Scientist: How does this starting minibinder sit on its target, bacteriohemerythrin from Noviherbaspirillum?

Target: MSDEDAARAGRYWSPQLSVGVDAVDACHRELLSELAALEDEQDAQFADRYTGFVARVERDFREEEALMERTAFSGLHGHREQHARMLGGLHHVARQVMAGDLAAGRDLVAMLPGWFMLHIATMDGALAAGVSTPARETPA

Starting design: NLKKQFREFFEAFLERLENGEDDLEEIVEDFIDEMEEYYGDDEEFQEIKEILKKIANGYIEMEEFFDKYADDDDFFEEELQ

Co-folded model of the target and the binder:
């Protein structure tokens, strides 16, 4: 792993974002690392990396909502609404990026670290309840 | 411990967001001011404080982003299909 890769992996991740479950923490670290890599991506490759990042977010949101359903997390409705707004924004901007407007993509991506830190920090209750038996968790 | 207080704050914070409260920056500032009294020199708290500031700024910017695109009638129809 290069020094640049190590720096990106730590750009937004903090131990304070840990939910106490290694597999979930690793997923969160990877998401934030991919966000940092997207921020750093050259114009020639940005559209492809942006599209891959959106697909990663879609997958992660589905898995999170499934966990919240399994644990009867009371905040599921509000989280689904936030997920839908974010995905709507990501997909709207994807059309602009694919049409060549990379600045629209970069503007949105610059806002994402704060939103994802909020999202990660607020999952403690649902994840702690749902992953107290991690051997039974079955990701798709 | 401090991490437990952080988690409890954010659970309440999410509930306030769902209820449409718009003073998010003030909510975060009040929590930081309260914790600073007890943990001002604590390195762990300083990390949490920076996280909270990024969260508040990021959320405000995202709300402004969504407001900018609120008039686009095809915004959610095409992206959610």
């Amino acid at each position: 792993m290069s020094d640049e890769d190590a720096a990106r992996a730590g750009r937004y991740w903090s131990p304070q974002l840990s939910v106490g479950v290694d597999a979930v923490d690793a997923c969160h670290r990877e998401l934030l690392s991919e966000l940092a890599a997207l921020e750093d991506e050259q114009d020639a490759q940005f559209a492809d990396r942006y599209t891959g990042f959106v697909a990663r977010v879609e997958r992660d949101f589905r898995e999170e909502e499934a966990l919240m359903e399994r644990t009867a997390f009371s905040g599921l409705h509000g989280h689904r609404e936030q997920h839908a707004r974010m995905l709507g924004g990501l997909h709207h901007v994807a059309r602009q990026v694919m049409a060549g407007d990379l600045a629209a993509g970069r503007d949105l991506v610059a806002m994402l670290p704060g939103w994802f830190m909020l999202h990660i920090a607020t999952m403690d209750g649902a994840l702690a309840a749902g992953v107290s038996t991690p051997a039974r968790e079955t990701p798709a | 411990n401090l991490k437990k207080q952080f988690r409890e704050f954010f659970e309440a914070f999410l509930e306030r967001l769902e209820n449409g409260e718009d003073d998010l920056e003030e909510i975060v500032e009040d929590f930081i001011d309260e914790m600073e009294e007890y943990y001002g020199d604590d390195e762990e708290f300083q990390e949490i404080k920076e996280i909270l500031k990024k969260i508040a700024n990021g959320y405000i910017e995202m709300e402004e982003f969504f407001d900018k695109y609120a008039d686009d009638d095809d915004f959610f129809e095409e992206e959610l299909q």

Colleague: Binder helix 1 lies against target Leu118, Ala121 and Thr122. Helix 3 runs from target Gln16 across Met117 to a hydrophobic patch around Met86, Leu108 and Trp115, and helix 4 reaches target His92. All structures and binding outcomes here are computed, not measured. Each mutant is compared with the reference, the best design so far.

Scientist: What do Phe10Leu, Leu14Arg and Met62Phe do to the binder?

Colleague: They give a predicted gain and become the reference. In helix 1, Leu10 touches less of the target, while Arg14 stays against target Thr122. In helix 3, Phe62 keeps methionine's hydrophobic partners and adds target Arg85. The ring may fill that patch better, though no mutation is isolated.

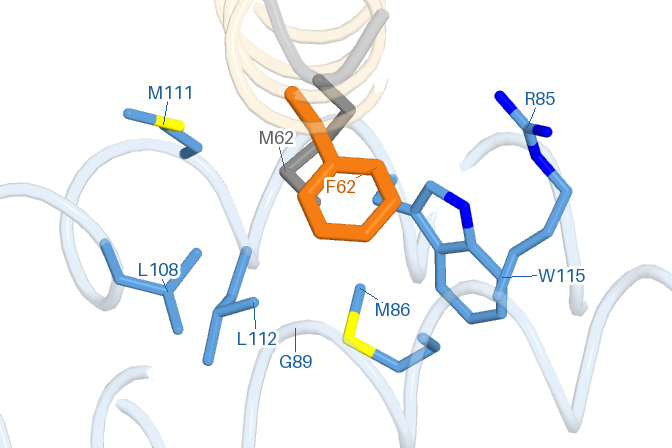
Met62Phe, old side chain gray and new orange, with target residues including Arg85, Met86 and Trp115 in blue. Only one of the repeated predictions is pictured each time, with dashes for its possible hydrogen bonds; a bond that most other predictions lack is treated as absent in the text.

Scientist: And Ile27Lys with Glu44Asp?

Colleague: This mutant scores above the reference and replaces it. Position 27 in helix 2 has no lasting target contact either way, and Asp44 in helix 3 keeps a hydrogen bond to target Gln16. Binder Glu47 gains one to target Ser14, so the benefit may be indirect.

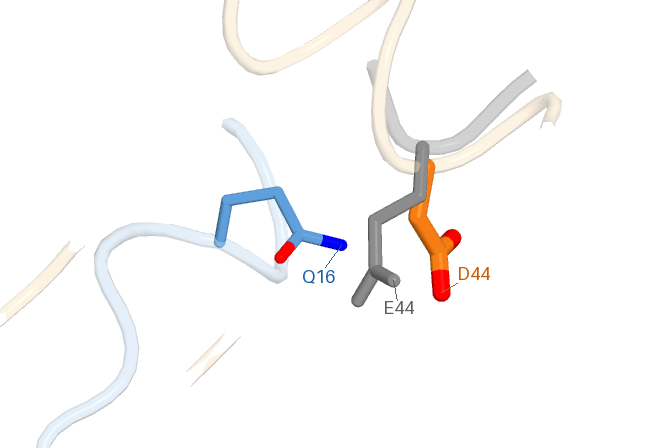
Glu44Asp beside target Gln16.

Scientist: What about Gly20Arg, Ile55Met and Glu78Tyr?

Colleague: They are predicted to boost binding and are carried forward. Met55 in helix 3 still covers target Met117 and Leu118, which gain contacts from binder Ile51 and Leu17 respectively. Better hydrophobic packing may outweigh placing the loop's Arg20 near the similarly charged target Arg85. Tyr78 in helix 4 only grazes target Arg95.

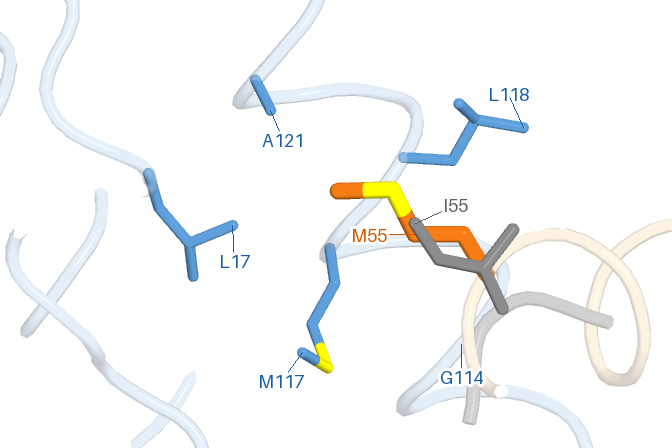
Ile55Met near target Met117, Leu118 and Ala121.

Scientist: How do Phe6Tyr and Gln81Asn fare?

Colleague: They bring a predicted loss. Phe6 in helix 1 rests on target Gln16, which tyrosine only brushes, and binder Arg7 loses its hydrogen bond to the backbone of target Ala121. Terminal position 81 stays out of steady contact.

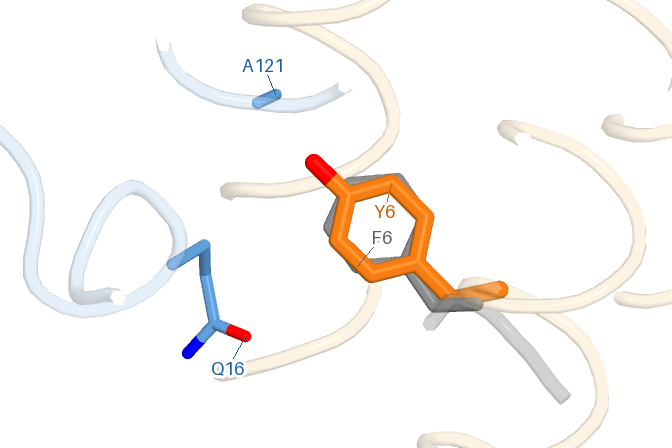
Phe6Tyr with target Gln16 and Ala121.

Scientist: Met35Ile, Tyr59His and Phe66Val?

Colleague: The calculation strongly disfavors them. Position 35 in helix 2 remains off the interface, while in helix 3, His59 still meets target Leu118 and Val66 target Arg85. Smaller side chains may cover these less well, but the unchanged partners leave the result unexplained.

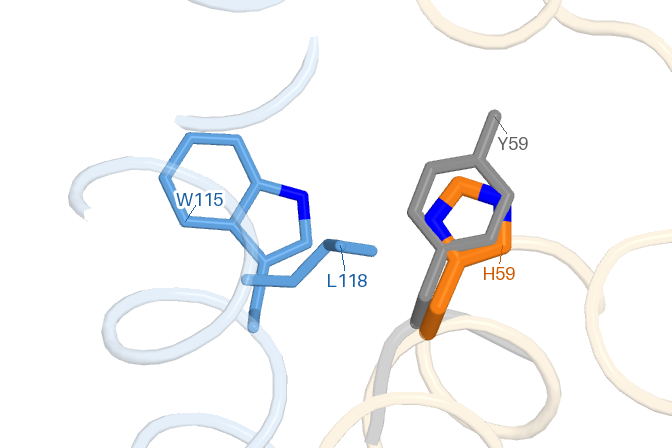
Tyr59His beside target Trp115 and Leu118.

Scientist: What happens with Asp74Glu and Glu79Tyr?

Colleague: That mutant scores far below the reference. Neither original helix 4 residue touches the target steadily, and the mutant cannot be placed reliably, so contacts offer no explanation.

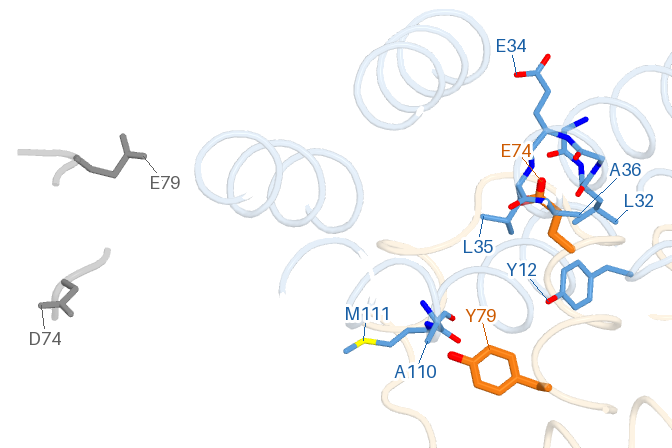
Asp74Glu and Glu79Tyr overlaid on the reference pose, with target residues including Tyr12, Glu34 and Met111.

Scientist: And Phe6Leu, Phe62Met and Phe75Val?

Colleague: They are expected to reduce affinity sharply. Leu6 lets go of target Gln16, and Met62 trades target Arg85 and Gly89 for Met111. Val75 in helix 4 keeps target His92, but helix 1 loses contacts at target Ala121 and Thr122. Removing these rings together plausibly thins the packing.

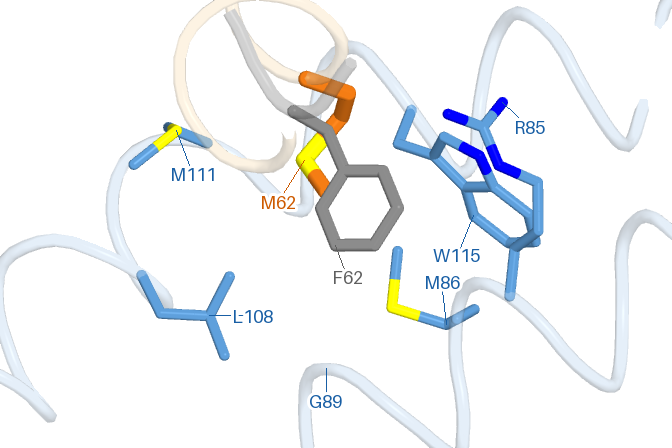
Phe62Met among target Arg85, Gly89, Met111 and Trp115.

Scientist: What about Glu18Arg with Tyr59Phe?

Colleague: The pair is predicted to diminish binding. Arg18 in helix 1 loses glutamate's contact with target Gly78, and binder Arg7 loses its bond to target Ala121. Phe59 stays on target Leu118. Either the reversed charge or the missing hydroxyl could matter.

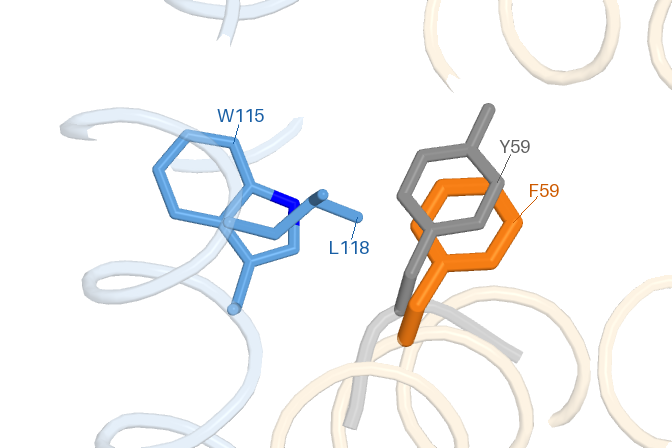
Tyr59Phe with target Trp115 and Leu118.

Scientist: Met55Leu, Phe66Thr and Phe75His?

Colleague: The predicted loss is large. Leu55 keeps target Leu118 but drops Met117, Thr66 hydrogen-bonds to target Arg85 where the ring lay against it, and His75 moves from target His92 to Arg95. New polar contacts apparently cannot replace the lost packing.

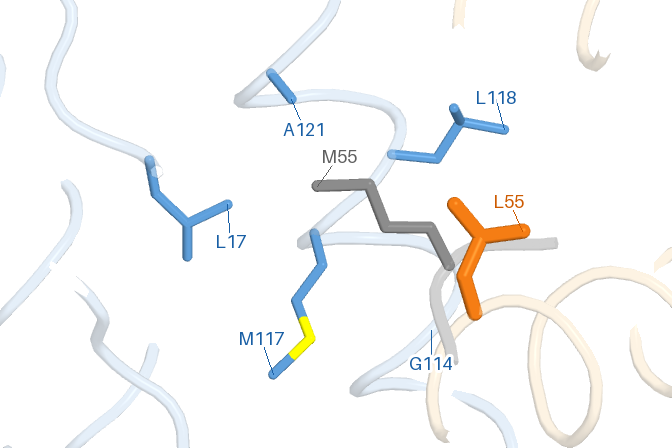
Met55Leu near target Met117 and Leu118.

Scientist: How about combining Phe6Tyr, Glu18Leu and Phe62Met?

Colleague: That scores below the reference. Tyr6 adds a hydrogen bond to the backbone of target Gln16, and Leu18 reaches target Met123 as well as Gly78. However, Met62 again gives up target Arg85 and Gly89, and helix 1 loosens at target Ala121 and Thr122, which may outweigh the additions.

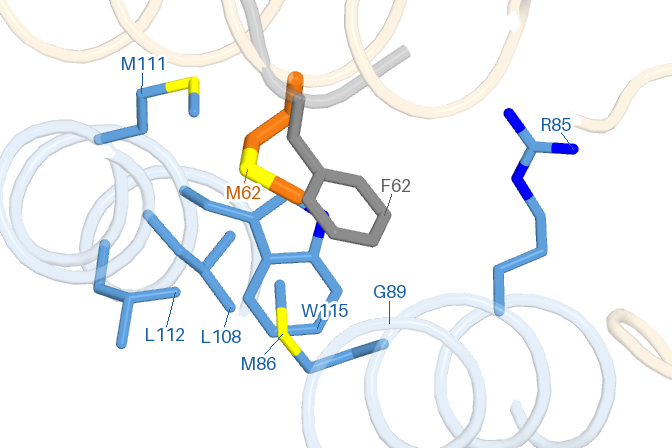
Phe62Met with target Arg85, Met86, Leu108 and Trp115.

Scientist: Lys54Met with Glu79Tyr?

Colleague: They are predicted to diminish binding greatly. Lys54 in helix 3 lies against target Met117, but the mutant has no trustworthy placement to compare. Both mutants containing Glu79Tyr behave this way, which casts suspicion on it without isolating it.

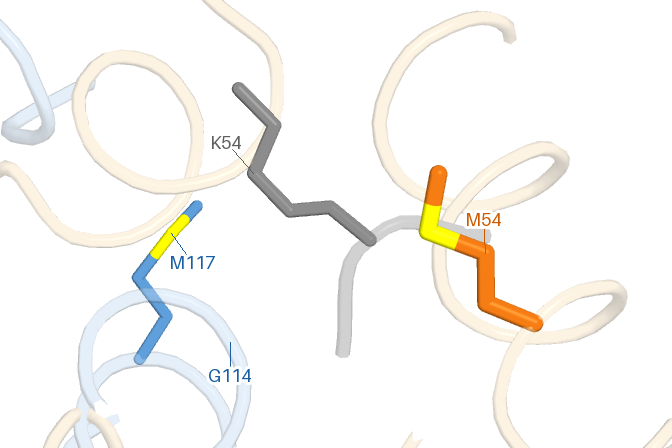
Lys54Met overlaid on the reference pose, beside target Gly114 and Met117.

Scientist: What do Arg20Glu, Lys54His and Asp67Tyr do?

Colleague: They are heavily disfavored by the calculation. Glu20 removes the like-charge pairing with target Arg85, but Tyr67 in helix 3 forfeits a salt bridge to that same arginine, perhaps the greater cost. His54 keeps target Met117, although binder Ile51 loses it.

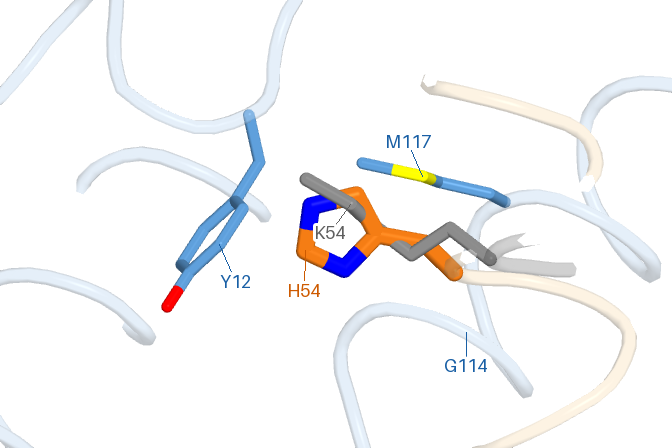
Lys54His near target Tyr12, Gly114 and Met117.

Scientist: And Phe62Ala, Phe66Leu and Tyr69Trp?

Colleague: They score far below the reference. Of phenylalanine's partners, Ala62 retains only target Trp115, probably leaving a gap, even though Leu66 adds target Met86. Trp69 in helix 3 keeps target His92 but lacks tyrosine's hydrogen bond to the backbone of target Gly88.

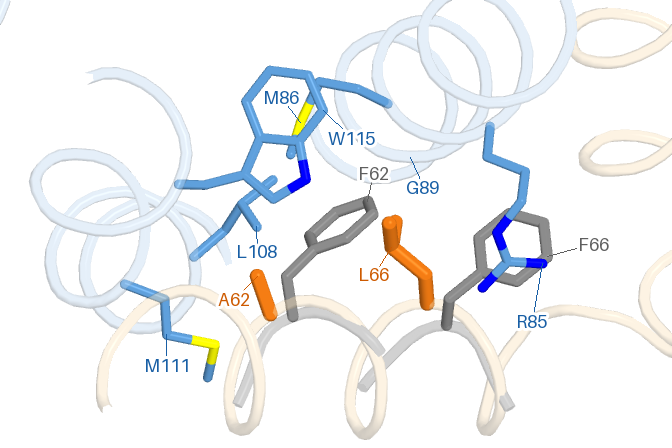
Phe62Ala and Phe66Leu with target Arg85, Met86 and Trp115.

Scientist: Glu47Gln, Met55Arg and Phe65Tyr?

Colleague: These are expected to reduce affinity substantially. The binder shifts, with Arg55 leaving target Leu118 for Tyr12, Pro113 and Gly114, possibly because a charge suits the hydrophobic site poorly. In the same helix, Gln47 hydrogen-bonds to target Gln16 instead of Ser14, while Tyr65 keeps target Val93, Leu108 and Met111.

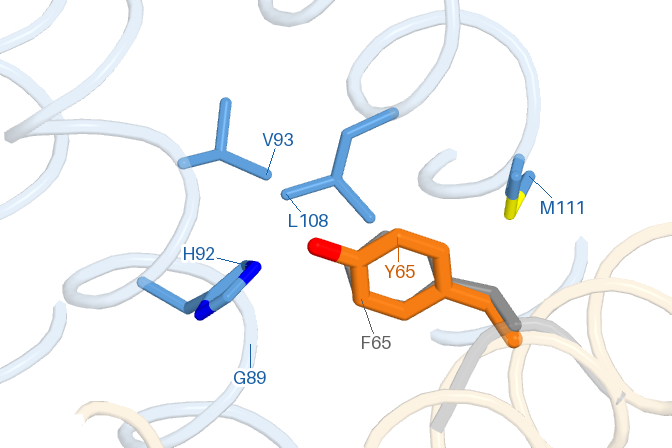
Phe65Tyr beside target Val93, Leu108 and Met111.

Scientist: What about Glu18Ile, Glu47Met and Phe62Leu?

Colleague: They bring a large predicted loss. Ile18 leaves target Gly78 and just skims Gln82, while Met47 cannot keep the hydrogen bond to target Ser14. Leu62 touches only target Met111 and Trp115, suggesting again that this patch suits a broad ring.

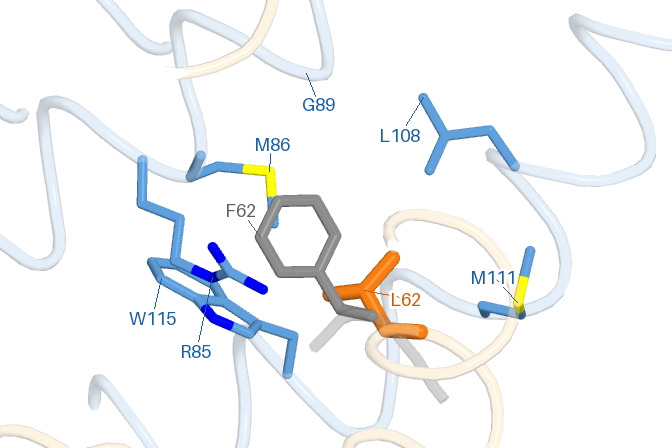
Phe62Leu among target Met86, Leu108, Met111 and Trp115.

Scientist: And Arg14Leu, Lys54Glu and Tyr78Glu?

Colleague: The calculation strongly disfavors them. Leu14 touches target Thr122 and Met123 but loses arginine's backbone hydrogen bond to Thr122 and salt bridge to target Asp124. Glu54 stays on target Met117, and Glu78 gains a salt bridge to target Arg95, which apparently cannot compensate.

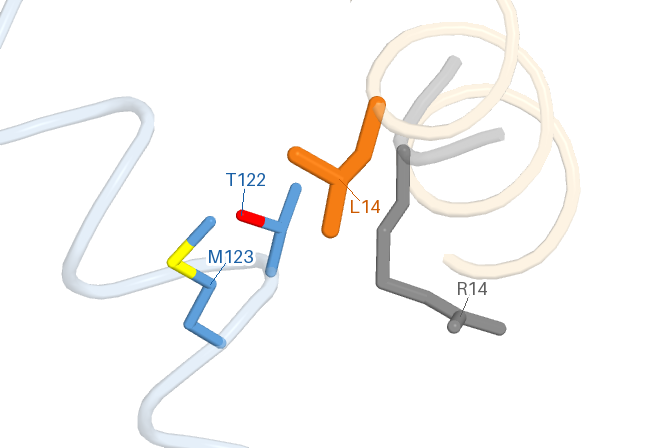
Arg14Leu beside target Thr122 and Met123, with the reference binder overlaid on the new pose.

Scientist: Which design comes out best?

Colleague: The one carrying Phe10Leu, Leu14Arg, Gly20Arg, Ile27Lys, Glu44Asp, Ile55Met, Met62Phe and Glu78Tyr. It scores far above the start, and its interface is predicted with moderate confidence.

Final design: NLKKQFREFLEAFRERLENREDDLEEKVEDFIDEMEEYYGDDEDFQEIKEILKKMANGYIEFEEFFDKYADDDDFFEYELQ

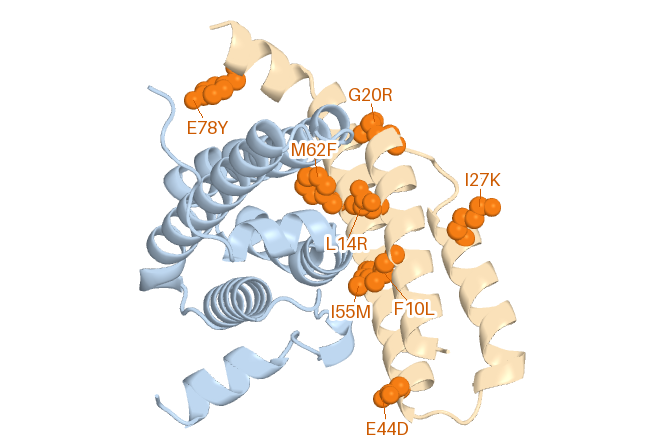
The final complex, target pale blue and binder pale orange, with side chains that differ from the start as orange spheres.

Scientist: So what does this target want from a binder?

Colleague: The predictions favor a hydrophobic face on helix 3: Phe62 on the target's Met86, Leu108 and Trp115 patch, flexible Met55 across target Met117 and Leu118, and aromatics at binder positions 59, 65, 66 and 69. Binder Phe6 and Phe75 extend the packing to target Gln16 and His92 respectively.

Around that face, they favor matched polar groups: binder Arg7 and Arg14 toward the target's Ala121 and Thr122 backbone and Asp124, binder Glu47 toward target Ser14, and acids at binder positions 63 and 67 toward target Arg85.

They disfavor mutants with smaller side chains at binder positions 62, 66 or 75, arginine at 55, or tyrosine at 79. Because the mutations come in groups, each single-position preference remains an inference.